# Designing an antibody Fv against a Salinibacterium DUF2470 domain-containing protein

Target sequence: MSTFSDDVVTAITNYMNTSQPGITLQIVRALGGVADAESATMTSFDEKRAVFTATVAGQESRVEVPWSHELHSRDEVRADLFLLYERATAAQGN

Starting Fv, with each chain numbered sequentially: VH: EVQLLESGGGLVRPGGSLRLSCAASEFTFRIFLFVWVRQAPGKGLEWVSAINLFDGSTYYADSVKSRFTISRDNSKNTLYLQMNSLRAEDTAVYYCARDYGLIGVELDLWGRGTLVTVSS VL: QSVLTQPPSVSAAPGQKVAVSCSGSSSDTGSGLVSWYQQLPGTAPKLLIYDNNKRPSGIPDRFSGSKSGTSATLGITGLQTGDEADYYCGTDGGDGHRVVFGGGTRLTVL

The two are predicted to dock like this:
């Protein structure tokens, strides 16, 4: 059904949410169009985009951030997450 | 040929310094975590240090904290370990390793190791 | 202080099977994910098992891993003389950023 197994999606989303919540929030603020997000979690992804939930004043909204291209492997997801981080950081003047 | 290759080991007196290098080839270096692991003669594996991929945060075993500094140069695909105030108990083969895991430990690529001997 | 306990040695004849244990406290097993490494004499370690029970490409299925609670097991079936090596378990140490290795187990194939 999807390009990525549930195990791969769970591992990567859990890593982003537990180990990199600050980077996850930066991606949502800078690339997801929710500049005033107070928190964010990565909820899933497929070959075309990463999916997040952003929270503003207790209200949740779904946020999608496209990958740079259609992804076909765990290696490509790892590389494109790093690309999202670089783009989010550059957008915030860092 | 995906590989890691350590260099910079040698004989040094107690209190001296060495810098180890770990050259990576044929994979995208900047998107991985890296560790240094050492093995004293006849002993088991001991984690020494790690450097994270996103923010470059560094971590150290208590036995080397403040004396060793891990760093990376993504433009040269090279990992470093600066070792200062060396002691006899630092004598070991030093391995660099790539950590493929985002959760848990998955050291899927190891160098051949470089020997550091600290002796008067 | 994180400690993973492995038996210092195990032995079995060619063609037989053996299990190598790795146990620690709840704080020592970290994320709950255990990896296993083989070190042949005079060589660098090699990853055998990750995420408790998964094999990297190129590792034959006679190597297996399991975990129950804070105890993990590496299983090796159809033993060959080339399996004589030291075997280490490893975890993230409970704090998510360091690596904890077991003391190692020497396998002798008689």
């Amino acid at each position: 059904m999807s390009t990525f197994s549930d195990d791969v999606v769970t591992a990567i989303t859990n890593y982003m949410n537990t180990s990199q919540p600050g980077i996850t929030l930066q991606i949502v603020r800078a690339l997801g169009g929710v500049a005033d997000a107070e928190s964010a979690t990565m909820t899933s992804f497929d070959e075309k985009r990463a999916v997040f939930t952003a929270t503003v004043a207790g209200q949740e909204s779904r946020v999608e951030v496209p990958w740079s291209h259609e992804l076909h492997s765990r290696d490509e997801v790892r590389a494109d997450l790093f690309l999202l981080y670089e783009r989010a950081t550059a957008a915030q003047g860092n | 040929e995906v590989q890691l290759l350590e260099s910079g080991g040698g004989l040094v007196r107690p209190g001296g310094s060495l810098r180890l290098s770990c050259a990576a080839s044929e994979f995208t270096f900047r998107i991985f975590l890296f560790v240094w692991v050492r093995q004293a003669p006849g002993k088991g594996l001991e984690w020494v240090s790690a450097i994270n991929l996103f923010d470059g945060s560094t971590y150290y075993a208590d036995s080397v904290k403040s004396r060793f500094t891990i760093s990376r140069d993504n433009s040269k695909n090279t990992l470093y370990l600066q070792m200062n105030s060396l002691r006899a108990e630092d004598t070991a083969v030093y391995y660099c390793a790539r950590d493929y895991g985002l959760i848990g430990v998955e050291l899927d690529l190891w160098g051949r190791g470089t020997l550091v001997t600290v002796s008067s | 202080q994180s400690v993973l306990t492995q038996p210092p040695s195990v032995s079995a004849a060619p063609g037989q099977k053996v299990a190598v244990s790795c146990s620690g406290s709840s704080s020592d097993t970290g994320s709950g994910l255990v990896s296993w490494y083989q070190q042949l004499p005079g060589t660098a370690p090699k990853l055998l098992i990750y995420d408790n029970n998964k094999r990297p490409s190129g590792i034959p299925d006679r190597f297996s891993g399991s975990k129950s609670g804070t105890s993990a097991t590496l299983g090796i079936t159809g033993l060959q003389t080339g399996d004589e090596a030291d075997y280490y378990c490893g975890t993230d140490g409970g704090d998510g950023h360091r690596v904890v290795f077991g003391g190692g187990t020497r396998l002798t194939v008689l």

All structures and binding effects here are computed predictions, not experimental measurements.

## The heavy-chain loops around target Arg78

Heavy-chain Phe32 rests against target Arg78. Is the Phe32Ser variant predicted to bind worse than the starting design?

Yes, worse, so Phe32 stays. The variant cannot be placed reliably on the target, leaving its contacts unknown. Serine is probably too small to replace the broad surface that a ring offers an arginine.

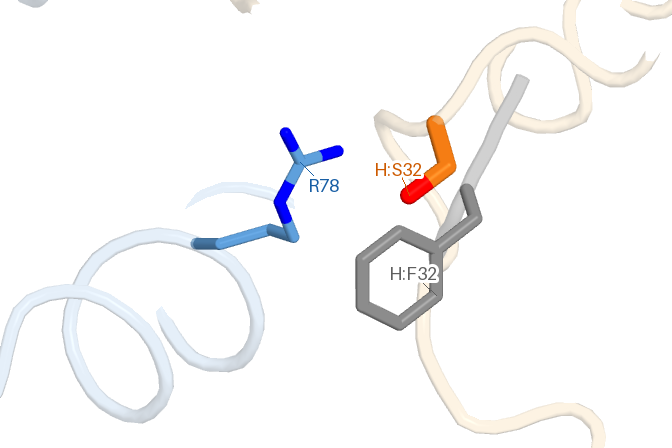
Heavy-chain Phe32Ser is overlaid on the earlier pose beside target Arg78, with the old side chain gray, the new one orange and the target blue. Dashes in these pictures mark polar contacts in a single prediction; only those that persist from model to model count as bonds in the text.

Heavy-chain Phe32 lies on target Arg78, while heavy-chain Glu106 forms a salt bridge with target Arg74. Should Phe32Tyr + Glu106Asp be expected to enhance affinity, reduce it or leave it unchanged?

Predicted affinity is greatly enhanced, and both mutations are carried forward. Each new residue keeps its predecessor's contact. Heavy-chain Leu53 now reaches target Arg78, while heavy-chain Tyr100 loses a hydrogen bond to target Asp75. The shorter acid may hold the salt bridge in better geometry, but this trial cannot divide the credit.

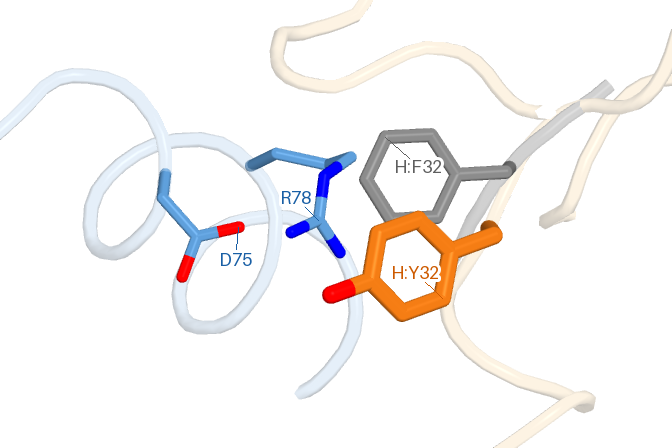
Heavy-chain Phe32Tyr is shown with target Asp75 and Arg78.

Heavy-chain Tyr100 leans on target Asp75 and hydrogen-bonds through its backbone to target Arg78. Does Tyr100Phe affect binding?

It seems to: predicted binding improves greatly, and Phe100 is kept. Both contacts survive, the backbone of heavy-chain Gly101 gains a hydrogen bond to target Arg74, and heavy-chain Leu102 meets target Ile12. The hydroxyl had already lost its target partner, so removing it may avoid the cost of burying an unpaired polar group and let the loop settle.

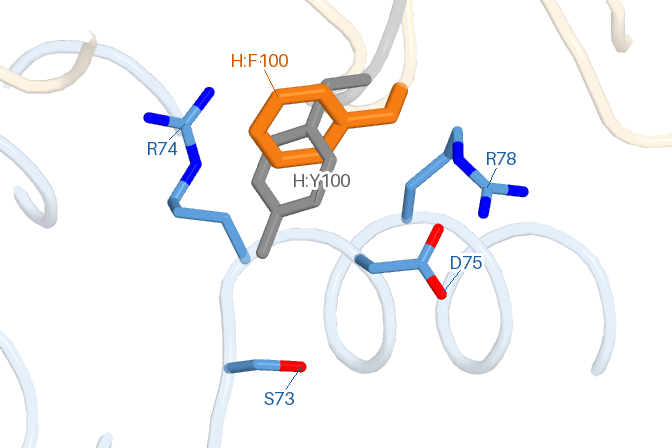
Heavy-chain Tyr100Phe is shown with target Ser73, Arg74, Asp75 and Arg78.

## Polar contacts with target Gln20, Arg78 and Arg74

Heavy-chain Asn52 only grazes target Tyr15 and Gln20. Is Asn52Asp predicted to bind worse than the best design so far?

Yes, worse, and it is dropped. Aspartate hydrogen-bonds to both residues, and some packing appears elsewhere, but heavy-chain Tyr32 and Gly101 lose hydrogen bonds to target Arg78 and Arg74, respectively. Those losses, with the cost of partly burying a charge, may outweigh the gains.

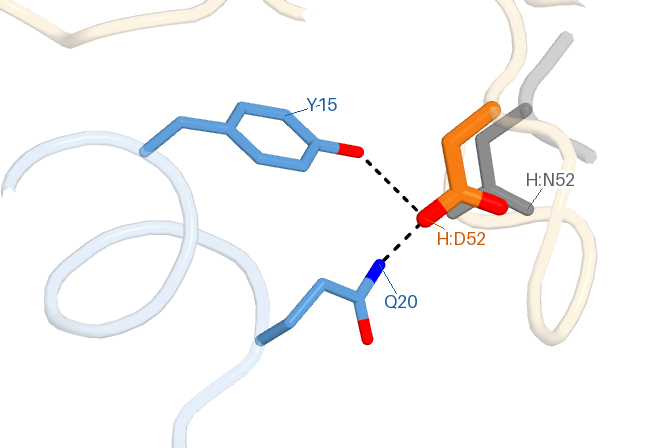
Heavy-chain Asn52Asp is shown with target Tyr15 and Gln20.

In the best design so far, heavy-chain Tyr32 both lies against target Arg78 and hydrogen-bonds to it. Would you class the reversal Tyr32Phe as affinity-enhancing, affinity-reducing or neutral?

It is predicted to be neutral, so Tyr32 remains. Phenylalanine keeps the packing without the hydrogen bond, suggesting that the ring is what matters. This also points to heavy-chain Glu106Asp as the likelier source of the earlier paired gain, although the surrounding design has since changed.

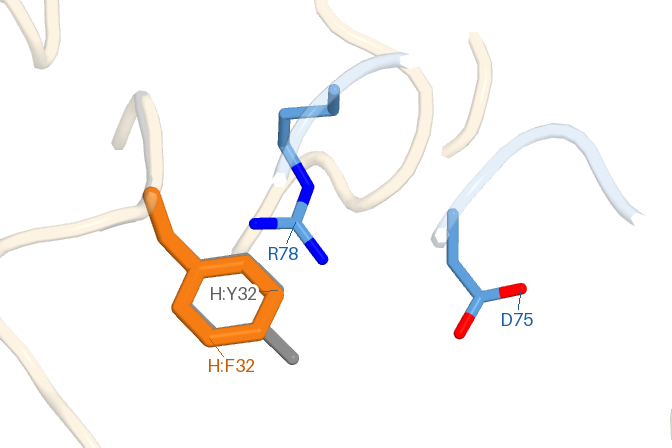
Heavy-chain Tyr32Phe is shown with target Asp75 and Arg78.

Heavy-chain Asp106 makes a salt bridge with target Arg74. Does Asp106Tyr change how well the Fv binds?

Apparently so: computed binding weakens sharply, and Asp106 stays. Tyrosine touches and hydrogen-bonds to the arginine but cannot balance its charge, which is probably the main cost. Heavy-chain Tyr32 also loses its hydrogen bond, and light-chain Ser31 and Asp51 lose packing against the target.

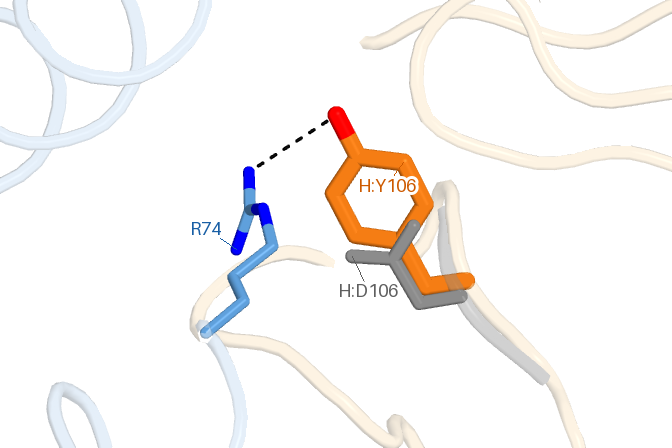
Heavy-chain Asp106Tyr is shown with target Arg74.

## In and behind the heavy-chain contact surface

Heavy-chain Leu53 touches target Arg78 and Phe82, and heavy-chain Leu102 sits among target Ile12, Tyr15 and Arg78. Is Leu53Tyr + Leu102Phe expected to bind worse than the best design so far?

Yes, far worse, so both leucines remain. Tyr53 adds a hydrogen bond to the backbone of target Arg78, and Phe102 also reaches target Met16 and Leu81, but heavy-chain Gly101 loses its bond to target Arg74. The larger rings may crowd a surface that already fits, though neither can be blamed alone.

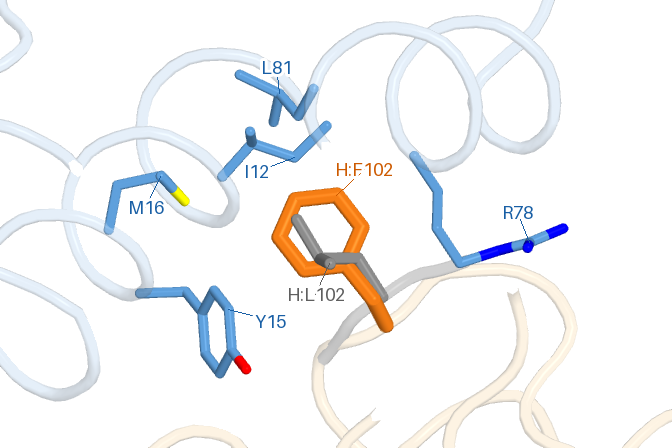
Heavy-chain Leu102Phe is shown with target Ile12, Tyr15, Met16, Arg78 and Leu81.

Heavy-chain Asp99 has only a glancing contact with target Arg78. Is Asp99Met likely to raise affinity, lower it or be neutral?

It lowers predicted affinity greatly and is discarded. Methionine is just as peripheral. Heavy-chain Asn52 and Ile103 gain contacts, while heavy-chain Gly101 loses its bond to target Arg74 and heavy-chain Leu102 leaves target Ile12. Direct contact does not explain the drop; the aspartate may help shape CDR-H3.

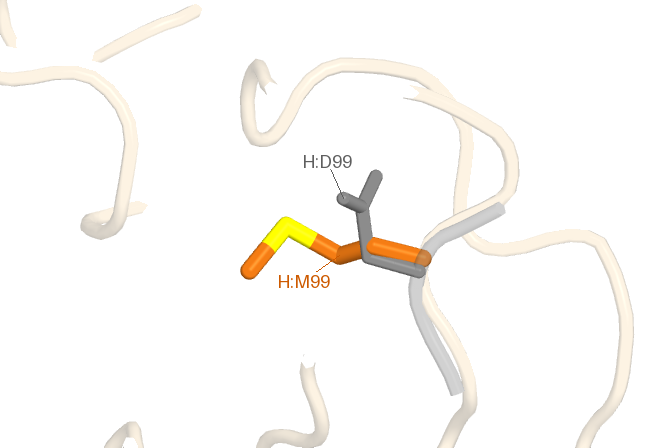
Heavy-chain Asp99Met is shown with no target residue near enough to draw.

## The light chain and the target surface from Ala11 to Phe82

Light-chain Ser31 sits against target Ala11. Does Ser31Thr make a difference to predicted binding?

It doesn't appear to, and serine is retained. Threonine makes no consistent contact with the target, which suggests that this small patch of packing contributes little.

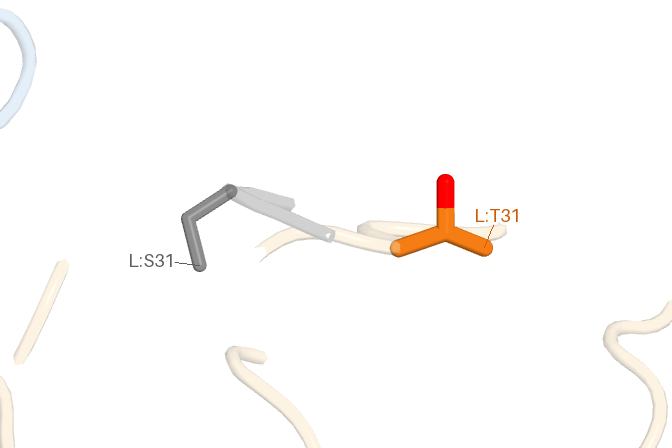
Light-chain Ser31Thr is shown with the old binder overlaid on the new pose and no target residue near enough to draw.

Light-chain His97 just brushes target Ser19. Is His97Pro worse at binding than the best design so far?

No, it is predicted to be better, and Pro97 is carried forward. Proline lies against target Tyr15, and heavy-chain Tyr59 gains a hydrogen bond to target Gln20. Proline rings pair well with aromatic faces, and this one may also steady CDR-L3.

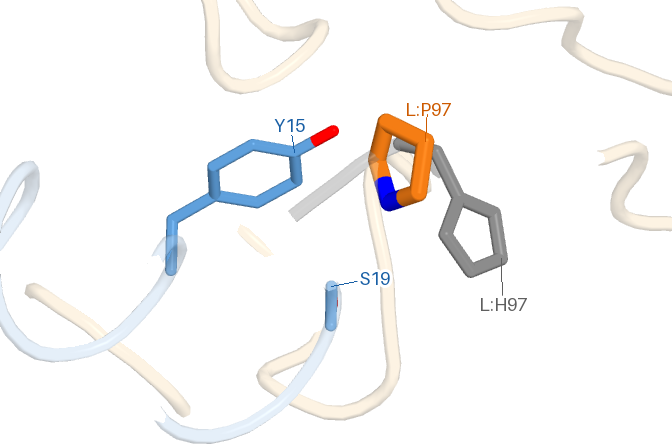
Light-chain His97Pro is shown with target Tyr15 and Ser19.

Heavy-chain Ile31 contacts target Phe82, and its backbone hydrogen-bonds to target Arg78. How would you classify Ile31Thr: affinity-enhancing, affinity-reducing or neutral?

The prediction is neutral, so Ile31 stays. Threonine preserves both contacts and adds a side-chain hydrogen bond to target Arg78. That bond may merely offset the loss of hydrophobic surface.

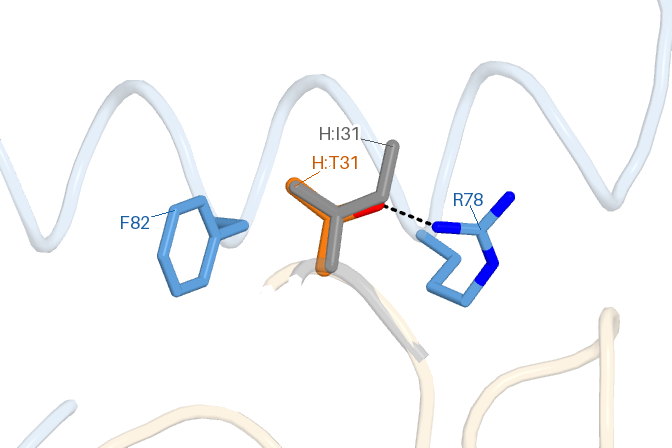
Heavy-chain Ile31Thr is shown with target Arg78 and Phe82.

Heavy-chain Ile103 rests on target Tyr15. Does Ile103Gln affect binding?

It seems to: modelled binding weakens, and Ile103 is retained. Glutamine still meets the tyrosine, and it both touches target Ala11 and hydrogen-bonds to its backbone. However, heavy-chain Gly101 loses its bond to target Arg74. A flexible polar side chain probably suits this hydrophobic patch less well and may shift the loop.

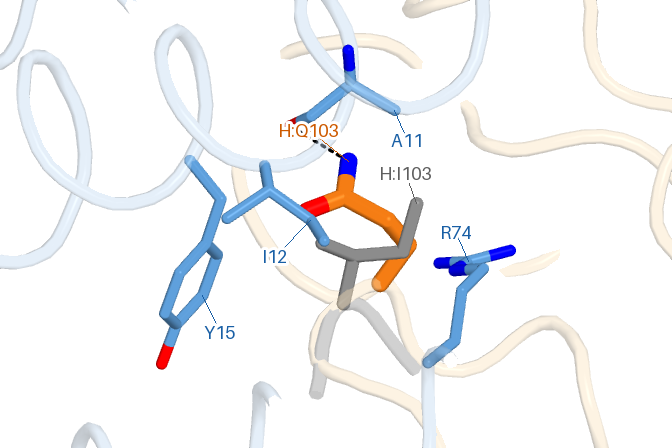
Heavy-chain Ile103Gln is shown with target Ala11, Ile12, Tyr15 and Arg74.

Light-chain Asp92 has no lasting contact with the target. Does Asp92Glu bind worse than the best design so far?

No, they are predicted to be comparable, and Asp92 stays. Glutamate just reaches target Ala11, and light-chain Asn52 gains a hydrogen bond to target Asp7. These contacts may be too exposed to water to add much.

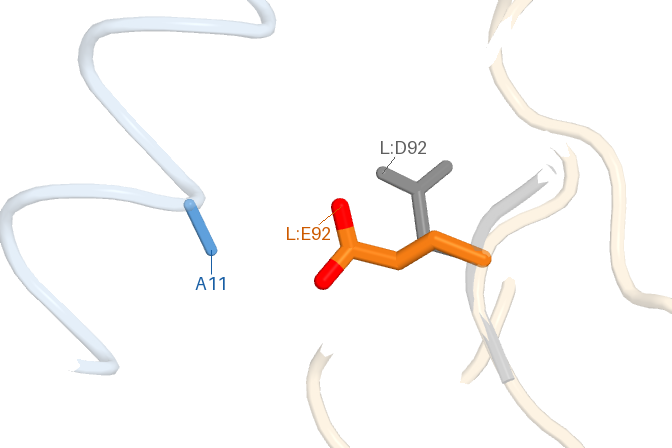
Light-chain Asp92Glu is shown with target Ala11.

Light-chain Ser31 still touches target Ala11 now that light-chain Pro97 is present. In this setting, is Ser31Thr enhancing, reducing or neutral for affinity?

It is again computed to be neutral and is not adopted. This time threonine keeps the contact with target Ala11. The same outcome with and without that contact supports a minor role for it.

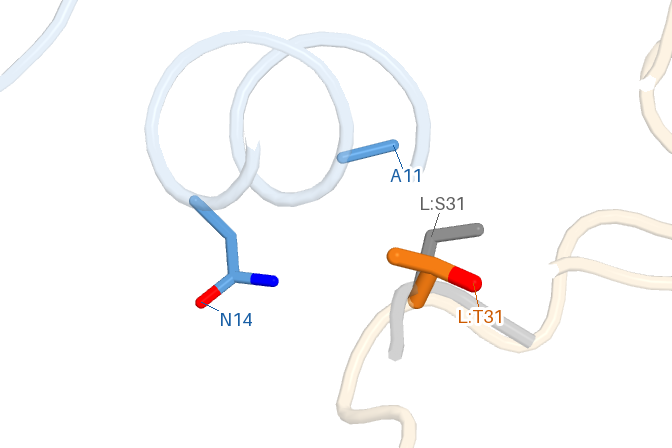
Light-chain Ser31Thr is shown with target Ala11 and Asn14.

## The loops facing the target's arginines and Gln20

Heavy-chain Tyr32 lies along target Arg78. Does Tyr32Lys alter binding?

It appears to: predicted binding is much weaker, so Tyr32 stays. No reliable bound arrangement emerges. Lysine removes the ring and would put a positive charge beside the arginine. With serine also unfavorable and phenylalanine comparable to tyrosine, this position seems to need an aromatic side chain.

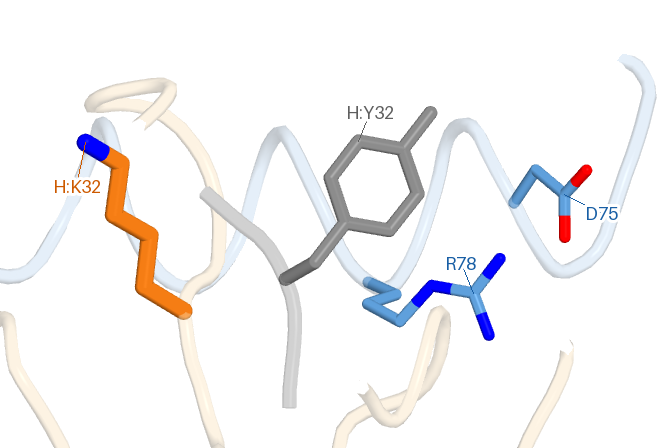
Heavy-chain Tyr32Lys is shown with target Asp75 and Arg78.

Heavy-chain Asn52 now hydrogen-bonds to target Gln20, and heavy-chain Asp106 pairs with target Arg74. Is Asn52Tyr + Asp106Glu predicted to bind worse than the best design so far?

Yes, far worse, and neither mutation is kept. The variant's placement is too uncertain for contacts to explain the result. Tyrosine may be too bulky and glutamate may undo the earlier gain, but their effects cannot be separated.

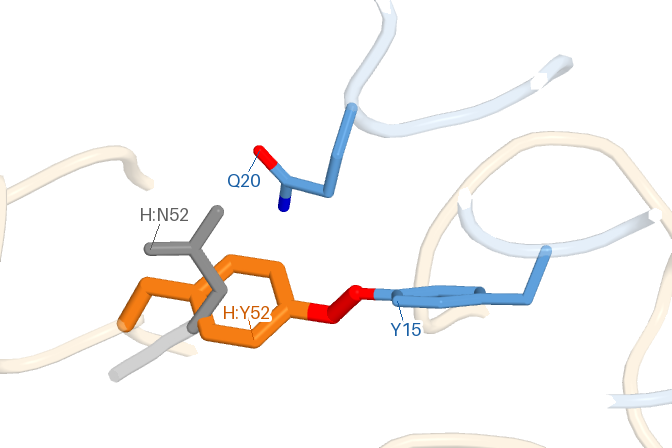
Heavy-chain Asn52Tyr is shown with target Tyr15 and Gln20.

The backbone of heavy-chain Gly101 hydrogen-bonds to target Arg74. Light-chain Asp51 forms a salt bridge with that arginine and lies against both it and target Val8. Would heavy-chain Gly101Pro + light-chain Asp51Glu enhance affinity, reduce it or be neutral?

Predicted affinity is greatly reduced, and both are dropped. Proline meets target Tyr15 but loses the backbone bond, while glutamate keeps only the salt bridge. Packing shifts elsewhere, and heavy-chain Tyr59 loses its bond to target Gln20. Proline may distort the loop, or the longer acid may fit poorly, or both.

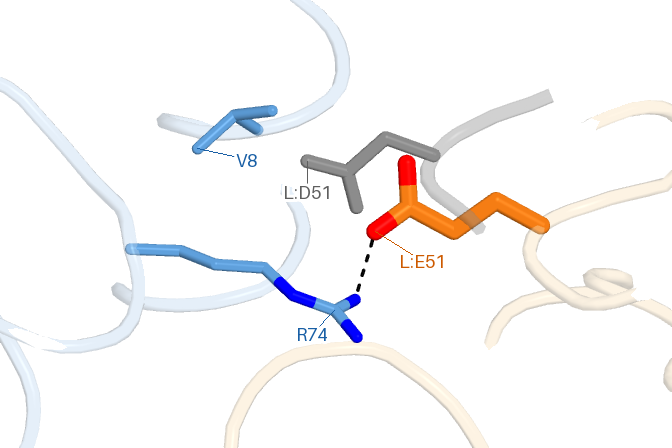
Light-chain Asp51Glu is shown with target Val8 and Arg74.

## The whole interface

The best design overall carries heavy-chain Phe32Tyr + Tyr100Phe + Glu106Asp and light-chain His97Pro. It is predicted to bind far better than the starting design, and its interface is modelled with confidence.

Its sequence is: VH: EVQLLESGGGLVRPGGSLRLSCAASEFTFRIYLFVWVRQAPGKGLEWVSAINLFDGSTYYADSVKSRFTISRDNSKNTLYLQMNSLRAEDTAVYYCARDFGLIGVDLDLWGRGTLVTVSS VL: QSVLTQPPSVSAAPGQKVAVSCSGSSSDTGSGLVSWYQQLPGTAPKLLIYDNNKRPSGIPDRFSGSKSGTSATLGITGLQTGDEADYYCGTDGGDGPRVVFGGGTRLTVL

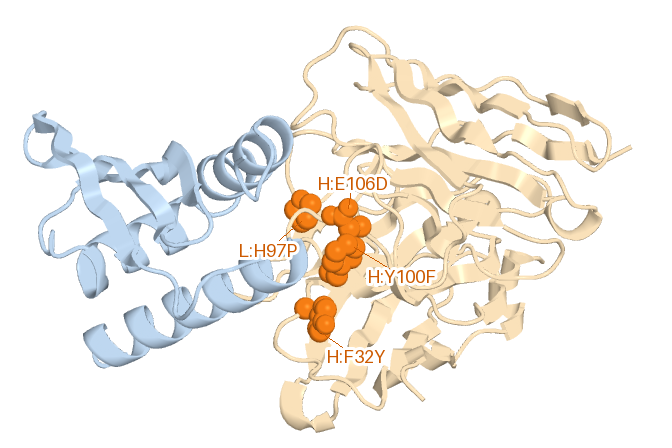
The final complex is shown with the target pale blue, the binder pale orange and the side chains that differ from the start as orange spheres.

The predictions favor a binder that surrounds target Arg78 and Arg74. Target Arg78 is held by an aromatic ring at heavy-chain 32, leucines at heavy-chain 53 and 102, and the backbones of heavy-chain 31 and 100, with phenylalanine preferred to tyrosine at 100. Target Arg74 appears best served by short acids at heavy-chain 106 and light-chain 51, together with the backbone of heavy-chain Gly101, whose hydrogen bond disappears in several poorer variants.

Target Tyr15 seems to suit compact nonpolar partners such as heavy-chain Ile103 and light-chain Pro97, while target Gln20 pairs with the uncharged heavy-chain Asn52 and Tyr59. Heavy-chain Phe54 covers a largely hydrophobic patch that includes target Ile23, Phe82 and Tyr85, and heavy-chain Arg30 forms a salt bridge with target Glu86, though no trial tests either position.

The predictions argue against serine or lysine at heavy-chain 32, an acid at heavy-chain 52, glutamine at heavy-chain 103, enlarging both contact leucines together, and giving up the aspartates at heavy-chain 99 or 106. They favor preserving the fit around the two target arginines over adding contacts at its expense.